A nanobody against the strand surface of a rosid beta-galactosidase

The nanobody covered a patch of beta strands and flanking loops on a beta-galactosidase from rosids, represented here by what may be a single domain. All structures and outcomes were predictions about the interface, and none was checked by experiment.

Target sequence: MSQSPEVRLSCEHGWHIAAINFASFGTPEGKCGTFTPGNCHADMLTIVKKACIGQDGCSIPISAAKLGDPCPGVVKRFVVEALCSE

Starting nanobody: QVQLVETGGGLVQTGGSLRLSCKASGRTSSIFEMGWFRQAPGKERDFVAKINWRGGSTTYADSVKGRFTISRDNASNMVYLLMNNLKPEDTAVYYCAAASAVIVDDPLSEDYNYWGQGTQVTVSS

Residues were numbered sequentially along each chain, not by an antibody scheme. The binder's CDR3 ran alongside a target strand, with S100, V102 and V104 making backbone-to-backbone hydrogen bonds to target A82, V80 and F78, respectively. CDR1 set F32 against a nonpolar patch, while CDR2 met the target between R8 and E12. Each variant was made from the running best, initially the starting nanobody, and compared with it.

The first variant combined N52->R in CDR2 with S100->T in CDR3 and came out far behind in the prediction. N52 had hydrogen-bonded to the backbone of target R8, and S100 to target E81 and A82. Arginine might have brought like charges together near R8, but the variant could not be placed reliably, and neither edit could be singled out.

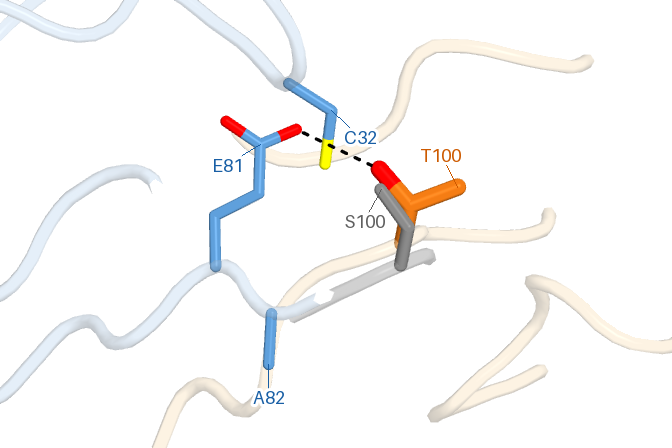
S100->T with the old side chain in gray, the new one in orange, and target C32, E81 and A82 in blue. Dashes in these pictures mark polar contacts in a single prediction; the discussion ignores those that don't recur across predictions.

With R54->H in CDR2 and D106->R in CDR3, computed binding went down. Histidine still lay against target S10, C11 and E12, although its hydrogen bond went to the backbone of E12 instead of S10. Position 106 lost its faint contact with target R77, perhaps through charge repulsion. Binder N52 also lost its bond to target R8, and V104 its contact with target E6.

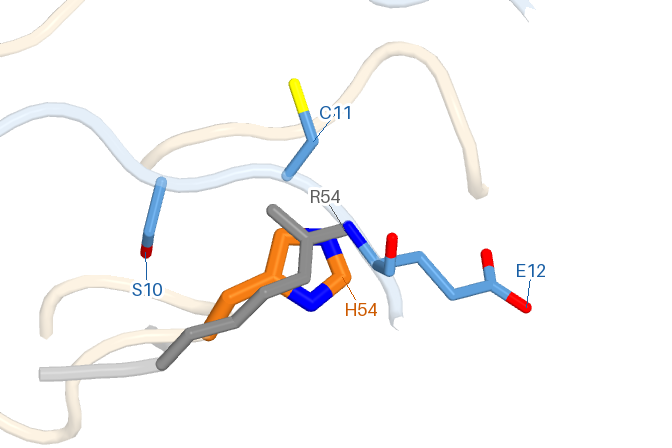
R54->H beside target S10, C11 and E12.

The CDR3 pair I103->V and E110->N was predicted to be severely damaging. I103 had rested on target V79, while E110 lay against target K31 and paired its backbone with C32. The edits trimmed a nonpolar side chain and removed a negative charge beside a lysine, but no dependable structure showed which mattered.

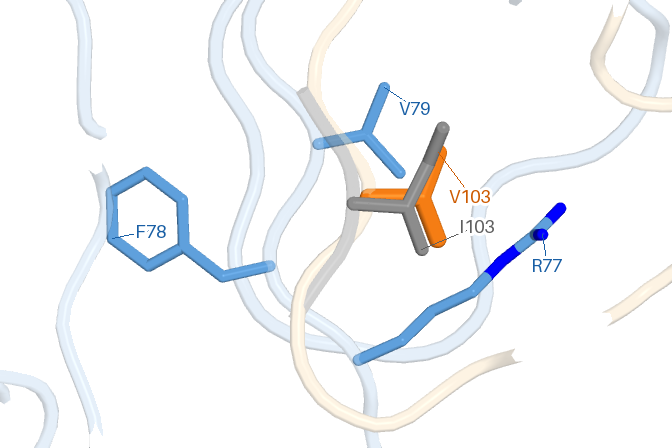
I103->V near target R77, F78 and V79.

F32->W in CDR1, together with N113->V in CDR3, sent computed binding sharply down. F32 had fitted against target L9, A82 and C84, and N113 against target C32. The larger indole may have crowded the phenylalanine site, although the new arrangement was too uncertain to tell.

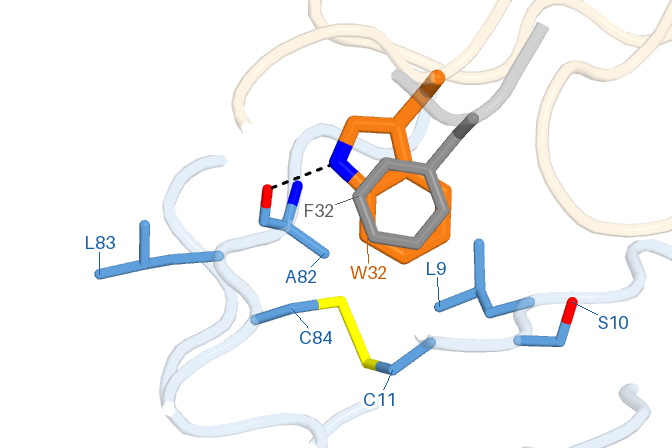
F32->W among target L9, A82 and C84.

A variant carrying R54->Y and the CDR3 edit L108->V came out behind in the prediction. Tyrosine preserved the packing along target S10 to E12 but not arginine's hydrogen bond, and the shorter valine no longer held contact with target R77. The links from binder N52 and V104 to target R8 and E6 again disappeared.

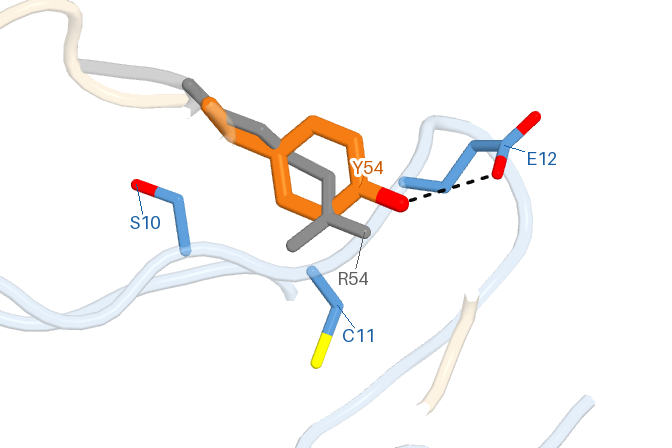
R54->Y alongside target S10, C11 and E12.

Pairing S29->F in CDR1 with Y112->S in CDR3 was strongly damaging in the prediction. The small S29 had sat against target W15, whereas Y112 only grazed target C32. An aromatic ring can stack with tryptophan if it has room, but no credible complex emerged to show such stacking.

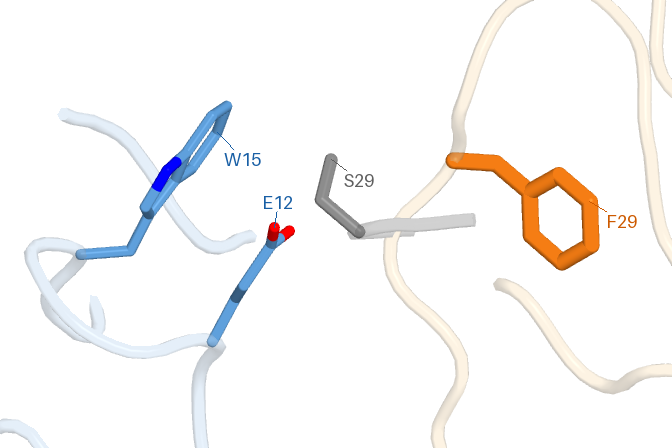
S29->F near target E12 and W15, overlaid on the earlier design's pose.

Computed binding fell steeply with I103->W and E110->Q. Tryptophan added considerable bulk where isoleucine had met target V79, and glutamine kept glutamate's length beside target K31 while removing its charge. Either could have contributed, as the variant's placement was unresolved.

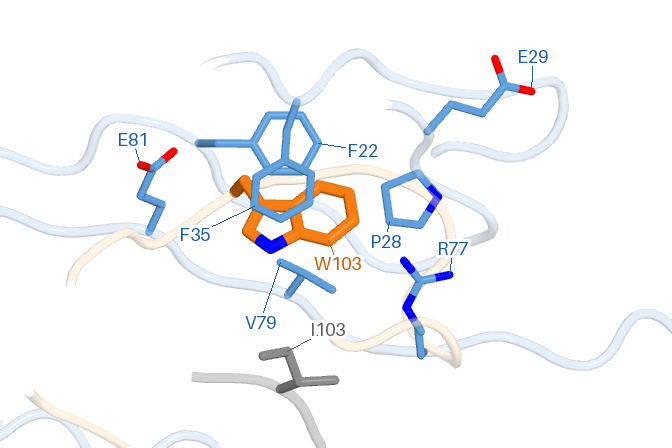
I103->W near target F35, R77, V79 and E81, superimposed on the earlier design's pose.

The neighbouring edits E110->K and D111->E left the next variant far behind in the prediction. D111 had touched target F35 and formed a salt bridge with R77. No trustworthy new contacts were available, but lengthening the acid may have misaligned that bridge, and K110 may have repelled target K31.

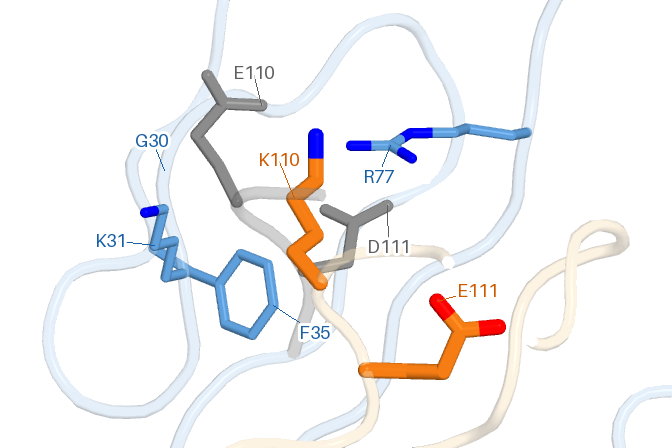
E110->K and D111->E with target G30, K31, F35 and R77.

S29->K with V104->I was predicted to be damaging. Lysine stayed against target W15 and also reached E12. Isoleucine retained the backbone bond to target F78 and the packing with V7 and F78, but lost E6. Bringing a positive side chain to an acidic target residue was therefore not enough to favor this pair.

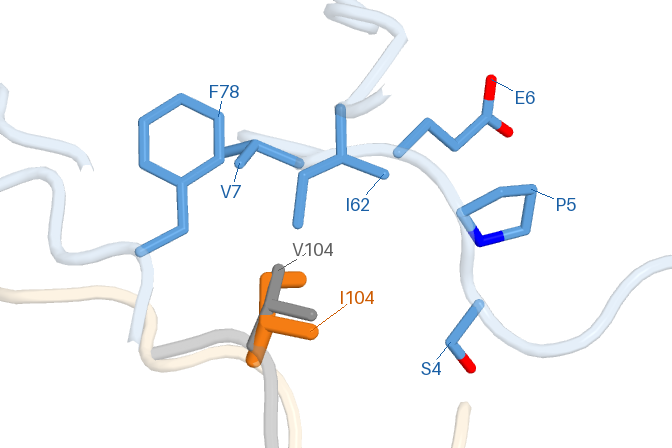
V104->I among target E6, V7, I62 and F78.

Introducing R54->F and D111->S lowered computed binding greatly. Phenylalanine had no side-chain donor to replace arginine's bond to target S10, and serine had no charge for the salt bridge to target R77. These losses were inferred from chemistry, since the complex could not be modelled with confidence.

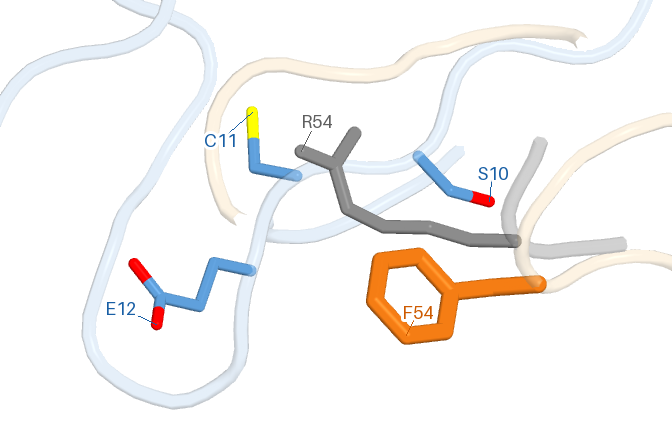
R54->F next to target S10, C11 and E12.

The combination of F32->Y and N113->G finished far behind in the prediction. Tyrosine added a hydroxyl to a ring that had faced nonpolar target L9 and A82, while glycine removed the side chain beside target C32 and may have loosened CDR3. The resulting geometry remained uncertain.

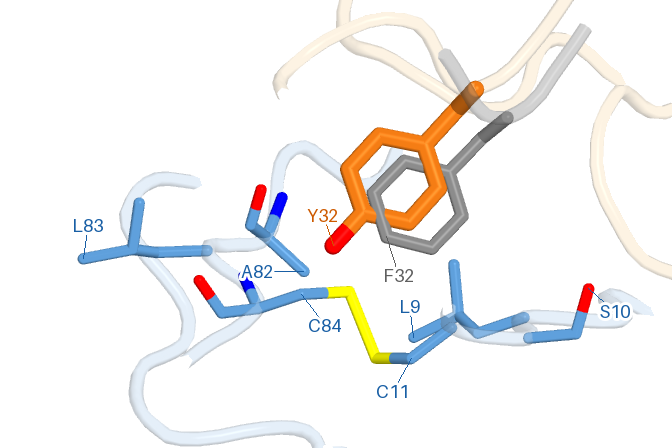
F32->Y with target L9, A82 and C84.

F32->G with N52->R was predicted to be highly damaging. Glycine removed the ring that had covered target L9, A82 and C84, and arginine replaced the compact amide at target R8. Although this variant lacked a reliable pose, an emptied nonpolar site was a plausible contributor.

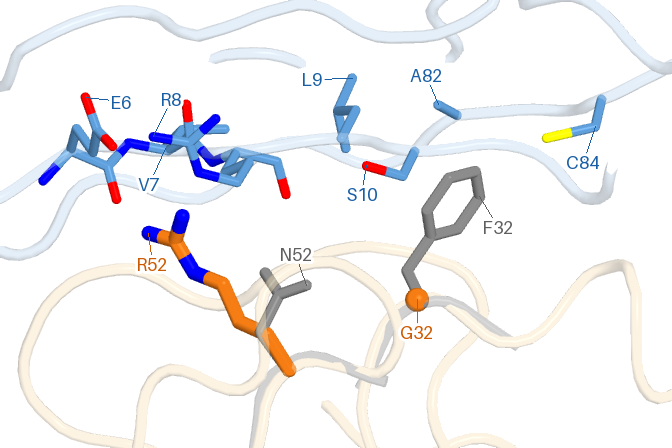
F32->G and N52->R near target R8, L9, A82 and C84, laid over the earlier design's pose.

The adjacent CDR3 edits A99->S and S100->T came out ahead in the prediction and were carried forward in the new running best. S99 brushed target C32, where alanine had made no lasting contact, and T100 kept the hydrogen bonds to target E81 and A82. In CDR1, binder S30 gained packing against target L83 and a hydrogen bond to the backbone of C84. Threonine's preference for extended backbones may have steadied the strand pairing, though neither edit was tested alone. Its presence here also pointed to N52->R as the likelier liability in the first variant.

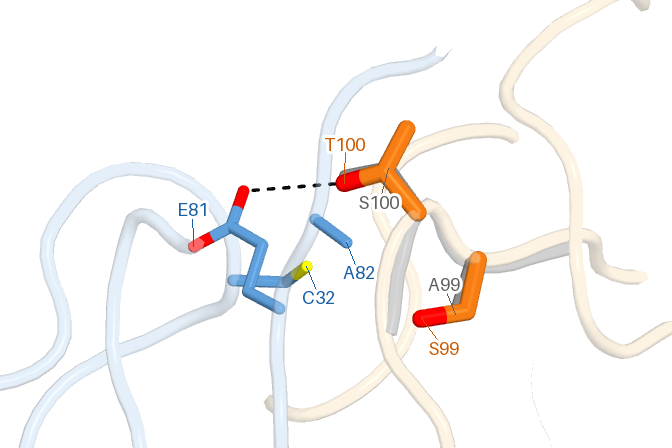
A99->S and S100->T beside target C32, E81 and A82.

With G55->W in CDR2 and T100->I, computed binding dropped. Tryptophan lay against target R8 and S10, where glycine had only skimmed R8. Isoleucine contacted target C32 and E81 but lost the hydrogen bonds to E81 and A82, and binder S30 lost its new contacts. Because isoleucine is branched like threonine but has no hydroxyl, the result suggested that added packing did not make up for lost polar bonds.

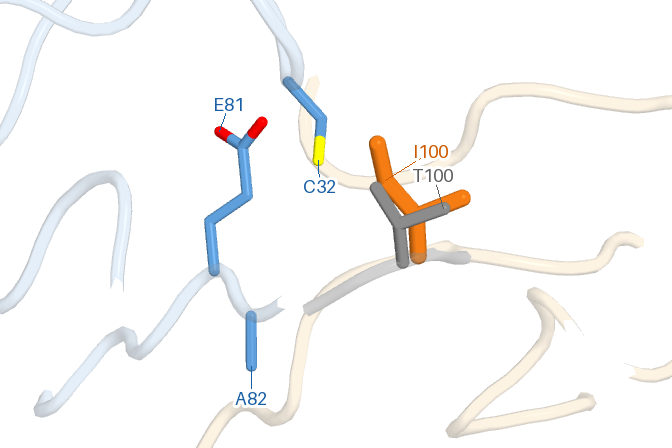
T100->I with target C32, E81 and A82.

D105->A and S109->P, both in CDR3, were predicted to be advantageous and joined the running best. Neither original residue had held a steady contact. A105 lightly touched target K76 and R77, and P109 still made no steady contact. The clearer change was at binder D106, which gained packing and a backbone hydrogen bond with target R77, although V104 lost its packing against target F78. The benefit may thus have come from loop shape, possibly through proline's restricted backbone.

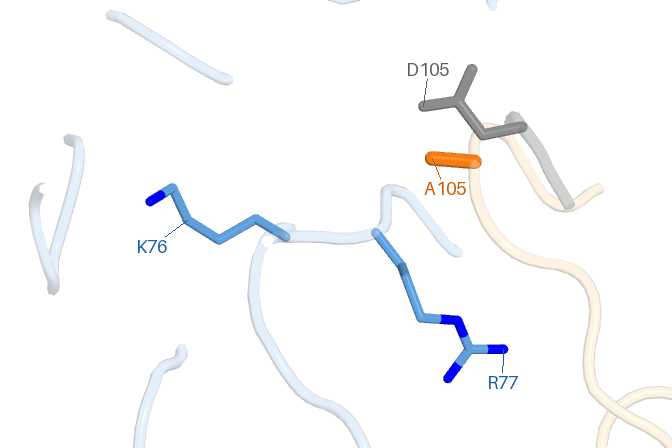
D105->A near target K76 and R77.

The CDR1 edits S30->T and F32->H put the variant far behind in the prediction. T30 lost serine's hold on target L83 and C84. Histidine touched target A82 and hydrogen-bonded to its backbone, but gave up phenylalanine's contacts with L9, S10 and C84, suggesting that a polar ring suited this patch poorly. Binder V104 exchanged target E6 for I62, T100 lost its backbone bond to target A82, and D106 its packing against target R77.

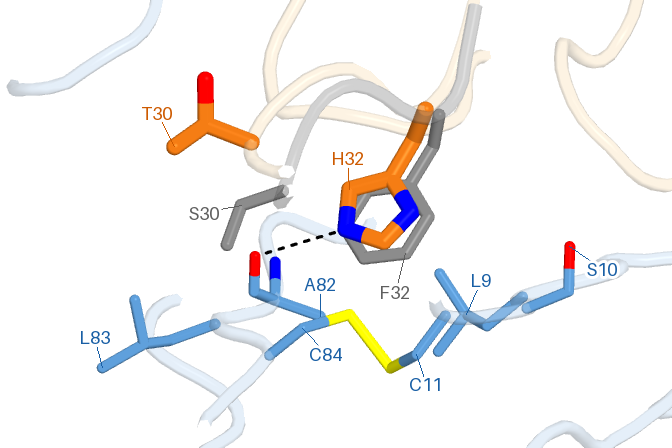
S30->T and F32->H among target L9, S10, A82, L83 and C84.

The overall best design carried A99->S, S100->T, D105->A and S109->P. Its interface was modelled confidently, and it stood far ahead of the starting nanobody in the prediction.

Final nanobody: QVQLVETGGGLVQTGGSLRLSCKASGRTSSIFEMGWFRQAPGKERDFVAKINWRGGSTTYADSVKGRFTISRDNASNMVYLLMNNLKPEDTAVYYCAASTAVIVADPLPEDYNYWGQGTQVTVSS

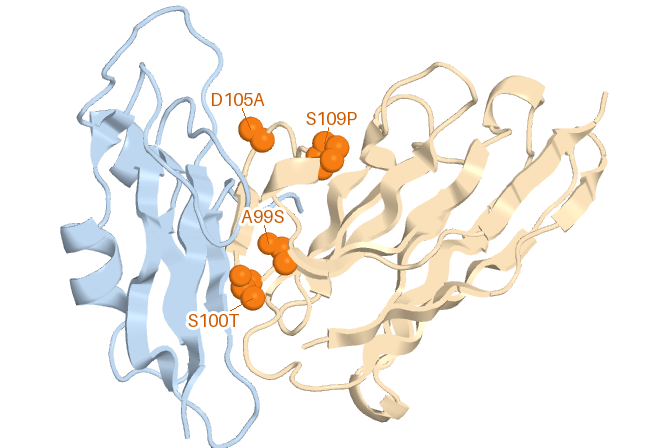
The whole final complex, with the target pale blue, the binder pale orange and the side chains that differ from the start as orange spheres.

Taken together, the predictions favored a CDR3 whose backbone paired with target F78, V80 and A82, with valines at binder positions 102 and 104 and a small hydroxyl side chain at 100 for target E81. Further along the loop, they favored acidic E110 beside target K31, N113 against target C32, and D106, L108 and the salt-bridging D111 around target R77, with alanine and proline at the peripheral positions 105 and 109. In CDR1 the preferred residues were small serines at 29 and 30 and phenylalanine at 32 on the nonpolar patch, while CDR2 did best with N52 and R54 hydrogen-bonding to the target backbone. Since all edits came in pairs, the warnings for individual positions remained tentative, but the predictions disfavored variants that resized the ring at 32 or made it polar, placed arginine at 52, shrank or enlarged I103, removed the negative charge at 110 or 111, or traded hydrogen bonds at 54 or 100 for packing alone.